# Designing a minibinder against a Deinococcus acyl-CoA thioesterase

The site on this Deinococcus acyl-CoA thioesterase poses a mixed chemical problem. A strand offers backbone hydrogen bonds, oily side chains lie between it and a helix, and charged groups border them. A binder has to cover the oily surface without stranding polar atoms away from water. All structures and binding outcomes here are predictions drawn from a modeled interface, not measurements.

Target sequence: MLELVFPKDTNYHGTAFGGWVLSLMDKAASIAAVRHAGGNVVTARMDGVDFHVPIRVGDAVALDAQVVKVGRTSMTIRVDVYREDMPTGEQELATTGYFVFVALDDHNRPRPVPALADGHDTSSAHPDPEARP

Starting binder, 94 residues: SKVYRVTVVLELKAKVDDELVNNAASVVLFVLGKYADGLLGDPDIEVKQDGNNAVVTITQIIEIDPADVPLIPDEVPFSFGEKKGTLKFKPEEL

The two are predicted to dock like this:
């Protein structure tokens, strides 16, 4: 997911702007969770957030969301937010967050999720070849 | 739903600035917004800095179904550059 930081996104002091970034991360995480579960999911919790580098007006943000751990009914999604310097295209990791989702059945009850593939996940997405748990 | 005061304490072995405090508050409001029916008013933020030890206290009033209060995490790990701490949430019914 690629988003541009516009002046209106900074009309709120830092508190509101940080909330905007967190909302994008949650959306990206929910998409990854739905794709893995093959159905409805619900957010169970957020497991932490690391702010590495500030994001400024004029930056683009690119989000990478990846399922890094599965329980019986739960999925932990790592979301990395990269800031991109628009003139150069250079990217820097700005924020990392971990989000836990629970898969639901048609009656809104927790249901088992597919395991992470045994040896099938060769890190074909951009992230490090070693998926983090 | 009922009205709760959520007190969130962040202790750091570091000097804190407005940017760190604003990002911490953003996390608090985001977390509470996942579960609350409404966030009532702005957060109250108090910073106590003593050398390289800081305590950031963020207090937010929320409207929430009491059955959902246990969904509020007890703790959320937080870092800002090299400055690391844990946001500790303590809800109290008013």
């Amino acid at each position: 997911m690629l988003e541009l930081v516009f002046p209106k996104d900074t009309n709120y002091h830092g508190t509101a702007f940080g909330g905007w970034v967190l909302s994008l991360m949650d959306k990206a995480a929910s998409i990854a969770a739905v794709r893995h579960a093959g159905g409805n999911v619900v957010t169970a919790r957020m497991d932490g957030v690391d702010f590495h580098v500030p994001i400024r007006v004029g930056d683009a943000v690119a989000l990478d969301a990846q399922v890094v751990k599965v329980g019986r009914t739960s999925m932990t999604i790592r979301v990395d937010v990269y800031r991109e310097d628009m003139p150069t295209g250079e990217q820097e990791l700005a924020t990392t967050g971990y989000f836990v989702f629970v898969a639901l059945d048609d009656h809104n009850r927790p249901r088992p999720v597919p395991a992470l593939a045994d040896g099938h996940d060769t890190s074909s997405a951009h992230p490090d070849p070693e998926a983090r748990p | 739903s009922k009205v709760y005061r959520v007190t969130v304490v962040l202790e750091l072995k570091a000097k804190v600035d407005d940017e760190l405090v604003n990002n911490a508050a953003s996390v608090v409001l985001f977390v509470l917004g996942k579960y609350a029916d409404g966030l009532l008013g702005d957060p109250d933020i108090e910073v106590k800095q003593d050398g390289n030890n800081a305590v950031v206290t963020i207090t937010q009033i929320i409207e929430i179904d009491p059955a959902d209060v246990p969904l509020i995490p007890d703790e959320v790990p937080f870092s800002f550059g090299e400055k690391k701490g844990t946001l500790k949430f303590k809800p109290e019914e008013l």

The binder meets the site with its first helix and fifth strand. Each candidate mutates the parent sequence, meaning the best design so far, and is compared with it. Mutations always name binder residues, and target residues are marked as such.

## Where the strand and helix meet the target

Q: Can I order G81E without expecting to lose binding?

A: Yes, predicted binding holds steady, and the parent sequence stays. This loop position just past the strand makes a backbone hydrogen bond with target F51, which glutamate preserves. Hydrogen bonds from binder S26 to target T15 and from binder S79 to target D50 disappear at no evident cost.

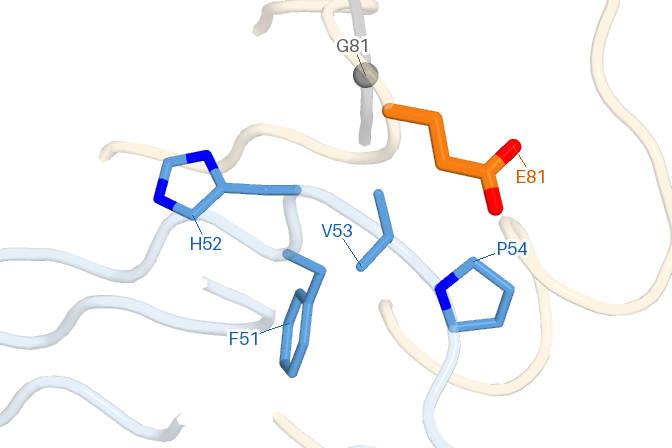
G81E near target F51, H52, V53 and P54, with the old side chain gray, the new one orange and target residues blue. Only one of the repeated predictions is pictured each time, with dashes for its possible hydrogen bonds; a bond that most other predictions lack is treated as absent in the text.

Q: Is the N22T, F30M variant predicted to strengthen or weaken binding?

A: It is predicted to weaken it greatly and is set aside. In the parent's helix, N22 only grazes target G14 and T15, while F30 nestles against target L22, D26, M46 and F99. The variant has no reliable placement. Flexible methionine may replace that ring poorly, but the two mutations cannot be separated.

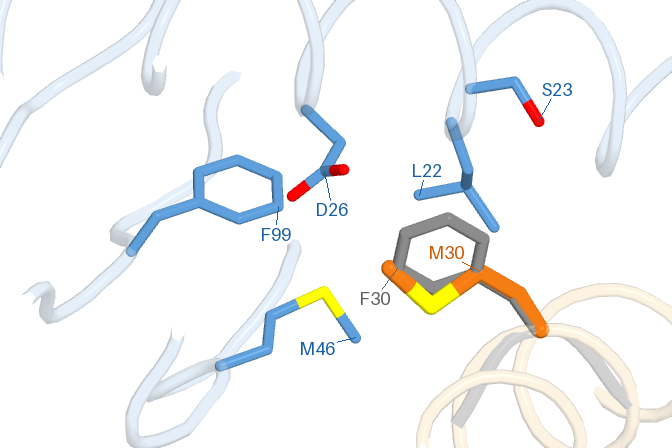
F30M, laid onto the parent's pose, among target L22, S23, D26, M46 and F99.

Q: What is the predicted net effect of K34Q with S79V?

A: A large loss, so neither is kept. Binder K34, on the helix, forms a salt bridge with target D26 and a hydrogen bond with target T43. Binder S79, on the strand, pairs with the backbone of target V49 and F51 and hydrogen-bonds to target D50. The mutations remove a charge and a hydroxyl, either of which could matter, and the docking becomes uncertain.

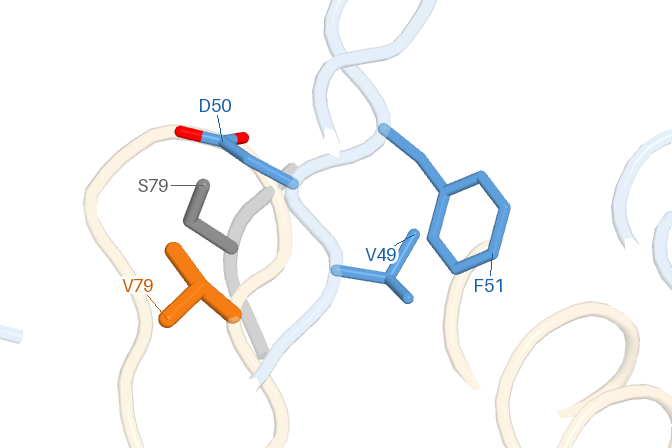
S79V beside target V49, D50 and F51.

Q: Can I order N22K with N23D and expect binding to hold?

A: No, binding likely drops, and the pair is dropped too. Binder N23 rests against target F51 in the parent, next to the lightly engaged N22. Aspartate may be uncomfortable against an aromatic ring, though with two new charges and no dependable pose this is only an inference.

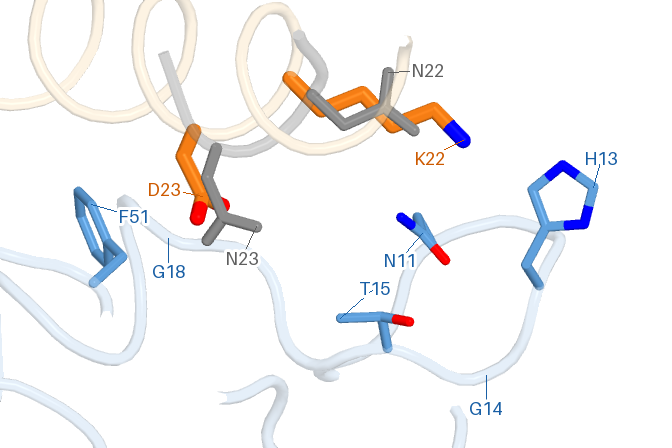
N23D and N22K near target N11, H13, G14, T15, G18 and F51.

## Along the helix

Q: Is L29S predicted to strengthen or weaken binding?

A: Neither; predicted binding stays about the same, and the parent remains. Leucine only brushes target T15, and serine makes no lasting contact, so little packing seems to be at stake. Target T15 gains a hydrogen bond from binder E19 and loses the one from binder S26.

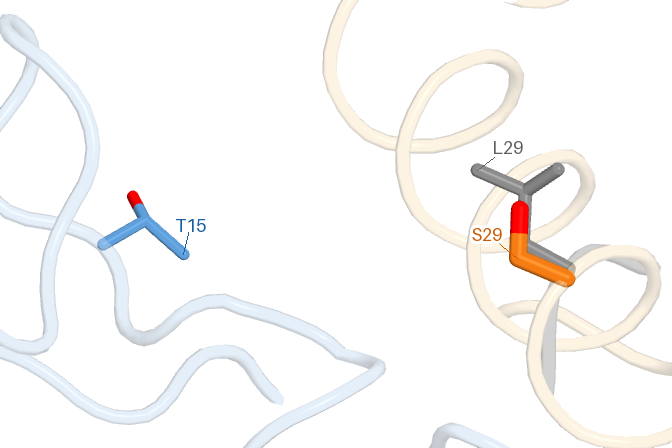
L29S near target T15.

Q: What net effect is predicted for E19S with S26F?

A: A large loss, and the candidate is discarded. In the parent, E19 forms a salt bridge with target R56, while S26 sits against target T15 and G18 and hydrogen-bonds to the former's backbone. No trustworthy pose emerges. A ring may not fit where serine did, but the missing charge could also contribute.

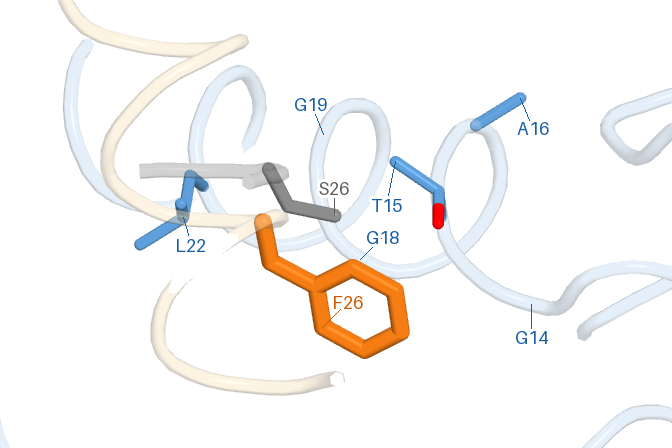
S26F near target G14, T15, A16, G18, G19 and L22.

Q: Can I order L29E without a predicted loss of binding?

A: Yes, binding should hold steady, though the parent is retained. Like serine, glutamate gives up the faint touch on target T15, and the hydrogen bond from binder S26 again lapses. Tolerance of both suggests that position 29 lies at the margin of the interface.

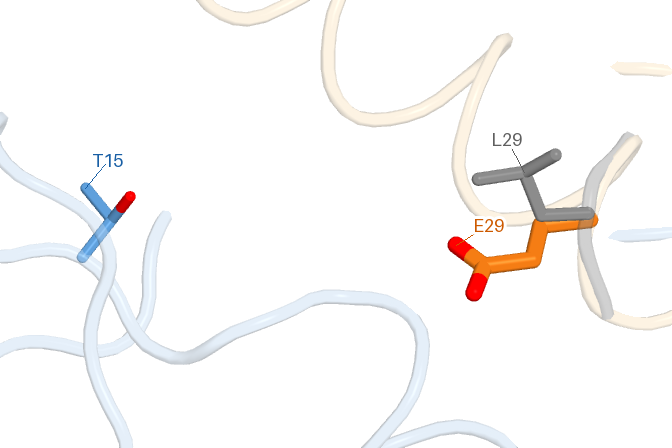
L29E near target T15.

Q: Does F30N strengthen or weaken predicted binding?

A: It weakens it sharply and is not kept. This time F30 changes alone, and the model cannot settle on a pose. Small, polar asparagine probably cannot replace a ring lying against the nonpolar side chains of target L22, M46 and F99.

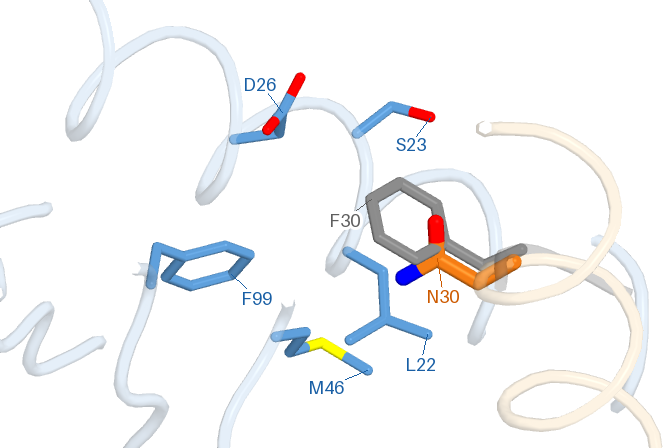
F30N, laid onto the parent's pose, among target L22, S23, D26, M46 and F99.

## The paired strand and the neighboring helix

Q: What is the predicted net effect of F80H?

A: A net gain, and F80H enters the parent sequence. At this strand position, phenylalanine lies against target F51, whereas the smaller, more polar histidine hardly reaches it. The contacts do not explain the gain.

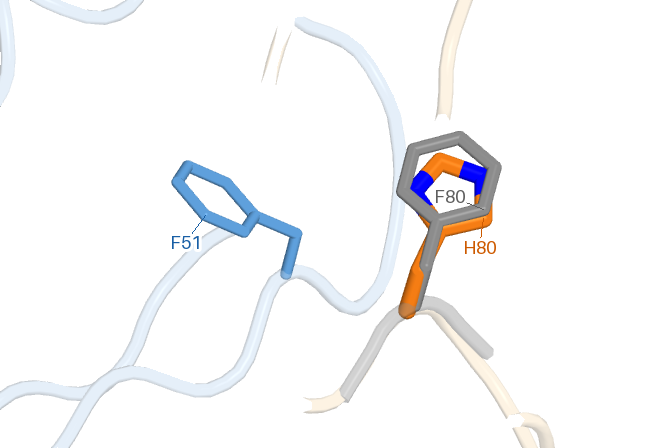
F80H beside target F51.

Q: Can I order E19D with F78S and expect to keep binding?

A: No, predicted binding falls steeply, so both are left behind. Aspartate, one carbon shorter than E19, loses the salt bridge with target R56 and only skims target N11, T15 and P54. On the strand, serine gives up the packing of F78 against target F51. Either loss could be responsible, and a new hydrogen bond from binder S26 to the backbone of target G19 does not make up for them.

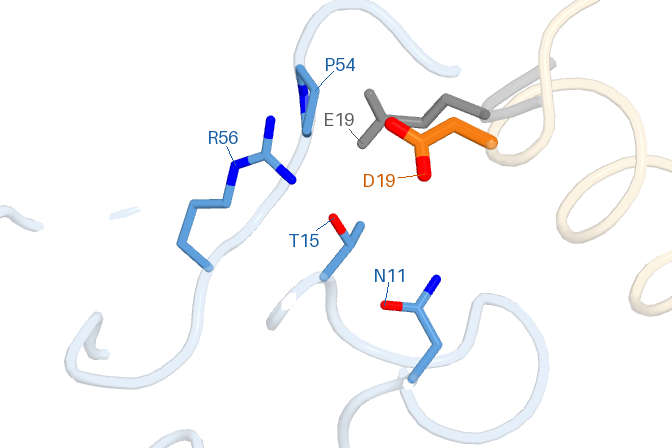
E19D near target N11, T15, P54 and R56.

Q: Is S79I predicted to strengthen or weaken binding?

A: It is predicted to weaken it greatly, and serine stays. The backbone bonds to target V49 and F51 survive, but an oily, branched side chain now presses on target D50 where a hydroxyl bonded to it. Since that bond vanished harmlessly with G81E, crowding the carboxylate with nonpolar bulk may matter more than losing the bond.

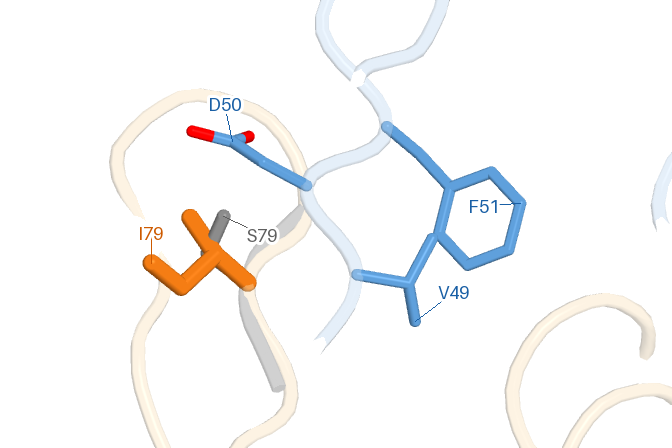
S79I beside target V49, D50 and F51.

Q: What is the net effect of F30V on predicted binding?

A: A large loss, with no convincing pose, so the parent stands. Valine is hydrophobic but probably too short to span target L22, M46 and F99. Together with the asparagine and methionine candidates, this suggests that the patch favors a broad, flat ring.

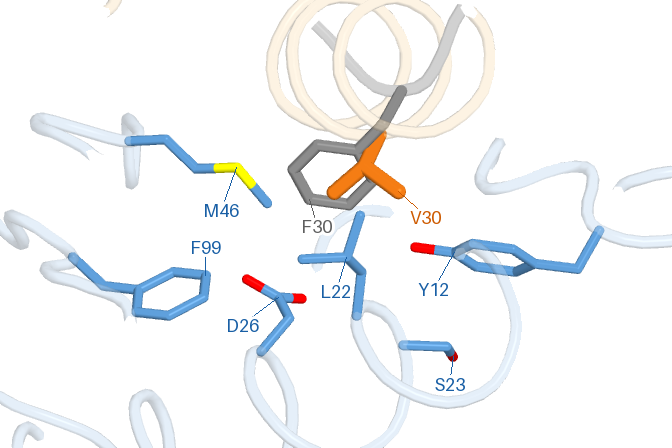
F30V among target Y12, L22, S23, D26, M46 and F99.

Q: Can I order P77K without expecting weaker binding?

A: Yes, binding should improve, and P77K joins F80H in the parent sequence. Proline leans on target D47 and G48 and makes a backbone hydrogen bond with target V49. Lysine keeps that bond and adds one to the backbone of target D47. Proline lacks an amide hydrogen, so supplying one plausibly extends the strand pairing; no salt bridge is seen.

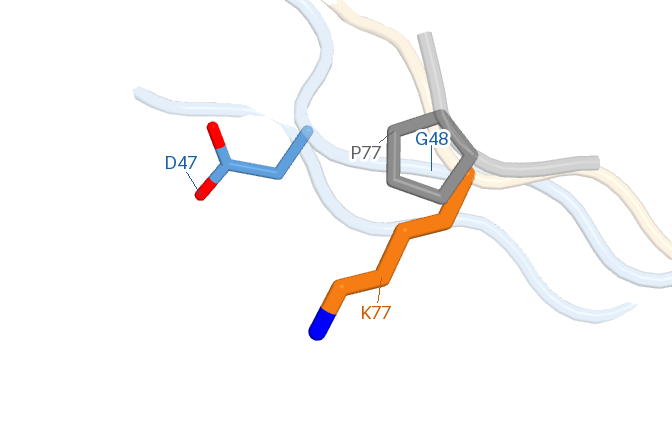
P77K beside target D47 and G48.

## Around the edges of the interface

Q: Is the A25V, Y35H variant predicted to strengthen or weaken binding?

A: It is predicted to strengthen it, and both helix mutations are carried forward. Position 25 has no stable target contact before or after. Histidine loses tyrosine's hydrogen bond to the backbone of target A44 and only grazes target T43 and A44, while binder F30 gains contact with target S23. The helix may sit a little differently, but neither mutation can be credited alone.

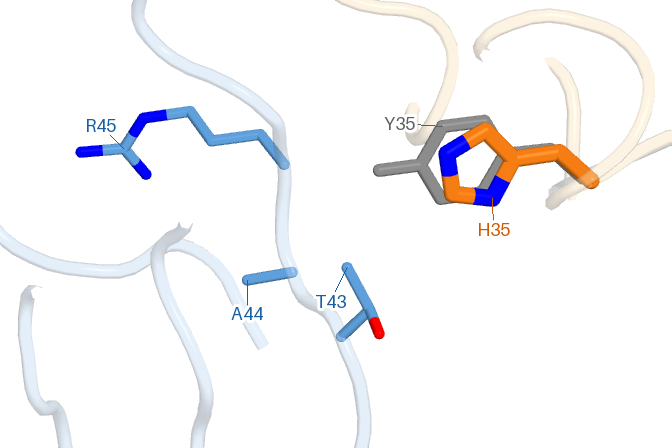
Y35H near target T43, A44 and R45.

Q: What is the predicted net effect of E19F with K34L?

A: No net effect, and the parent is unchanged. By now E19 scarcely touches target P54, and phenylalanine packs against target T15 and P54. Leucine trades the salt bridge with target D26 for contact with target R45, still touching target T43. Binder S26 and H35 gain hydrogen bonds to the target backbone and binder H80 meets target F51, while binder F30 leaves target S23. These gains and losses may cancel.

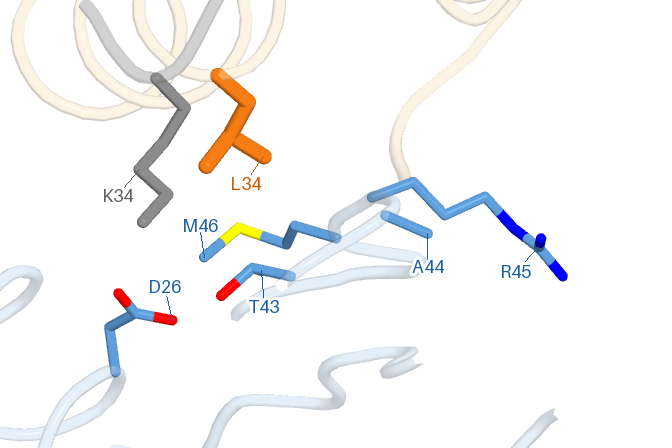
K34L near target D26, T43, A44, R45 and M46.

Q: Can I order E19F alone and expect binding to hold?

A: No, binding likely drops, so it is not adopted. The ring again lies against target T15 and P54, and binder F30 again loses target S23. The added packing evidently does not help. K34L may have offset this cost in the previous candidate, although it is untested alone.

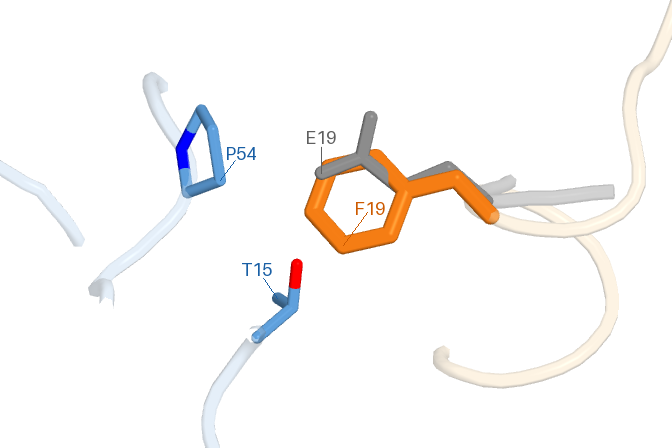
E19F beside target T15 and P54.

Q: Is K15E predicted to strengthen or weaken binding?

A: Neither, and the parent stays. This loop position has no persistent target contact with either charge, which likely explains the indifference. Binder F30 loses its contact with target S23 here too, so that contact seems dispensable.

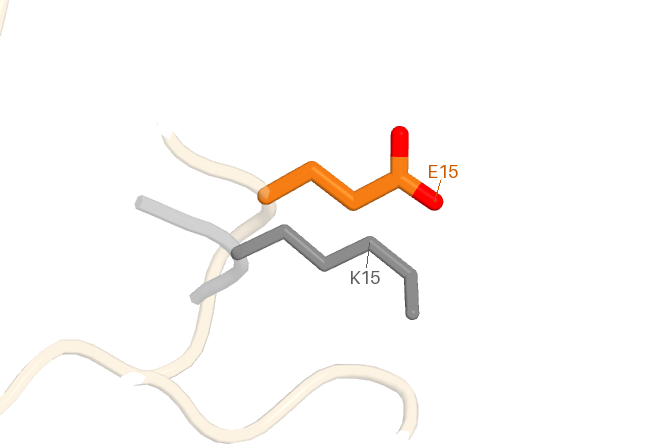
K15E, with no target residue close enough to draw.

Q: What net effect does D74N have on predicted binding?

A: Essentially none, and it is not carried forward. Neither aspartate nor its neutral counterpart holds a contact with the target from this loop, so the charge appears to matter little.

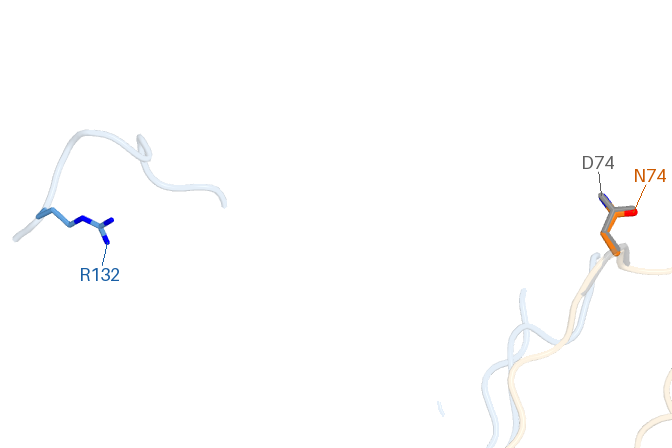
D74N with target R132.

Q: Can I order E19F with S79K without a predicted loss?

A: No, binding is expected to drop, and the parent is kept. F19 rests on target P54, and binder H80 gains contact with target F51. K79 retains the backbone pairing and lies against target D50, but loses serine's hydrogen bond and forms no salt bridge. Because E19F alone is also unfavorable, lysine's share is unclear.

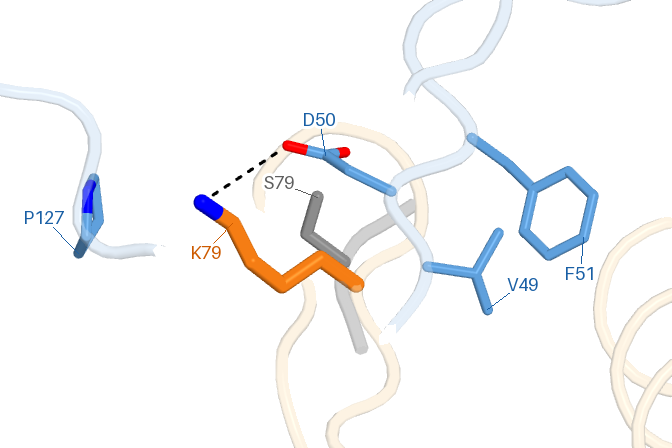
S79K near target V49, D50, F51 and P127.

## What the target wants from a binder

The best design carries A25V, Y35H, P77K and F80H. It is predicted to bind far better than the start, with a confidently modeled interface.

Its sequence: SKVYRVTVVLELKAKVDDELVNNAVSVVLFVLGKHADGLLGDPDIEVKQDGNNAVVTITQIIEIDPADVPLIPDEVKFSHGEKKGTLKFKPEEL

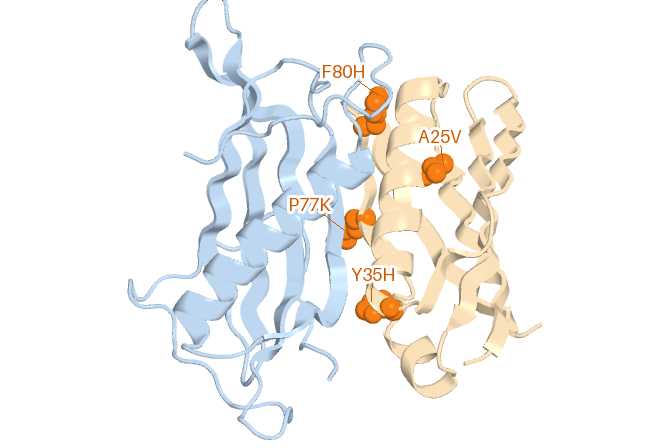
The whole final complex, with the target pale blue, the binder pale orange and side chains that differ from the start as orange spheres.

The predictions favor a binder strand paired with the target's backbone: K77 with target D47 and V49, S79 with target V49 and F51, and G81 with target F51. Position 77 appears to want a free backbone amide, and position 79 a small polar side chain beside target D50. Binder V76 covers target M46 and G48, binder F78 lies against target F51, and histidine is preferred to phenylalanine at 80.

On the helix, they favor the F30 ring against target L22, M46 and F99, supported by nonpolar V27 on target L22, V49 and F51. Neutral N23 and small S26 are prudent to keep, though each changes only in a pair. Binder K34 bridges to target D26, but leucine is tolerated alongside E19F. Positions 15, 29, 74 and 81 accept the substitutions tried.

The predictions argue against smaller or polar replacements for F30, oily branched residues at 79, proline at 77, and phenylalanine introduced alone at 19.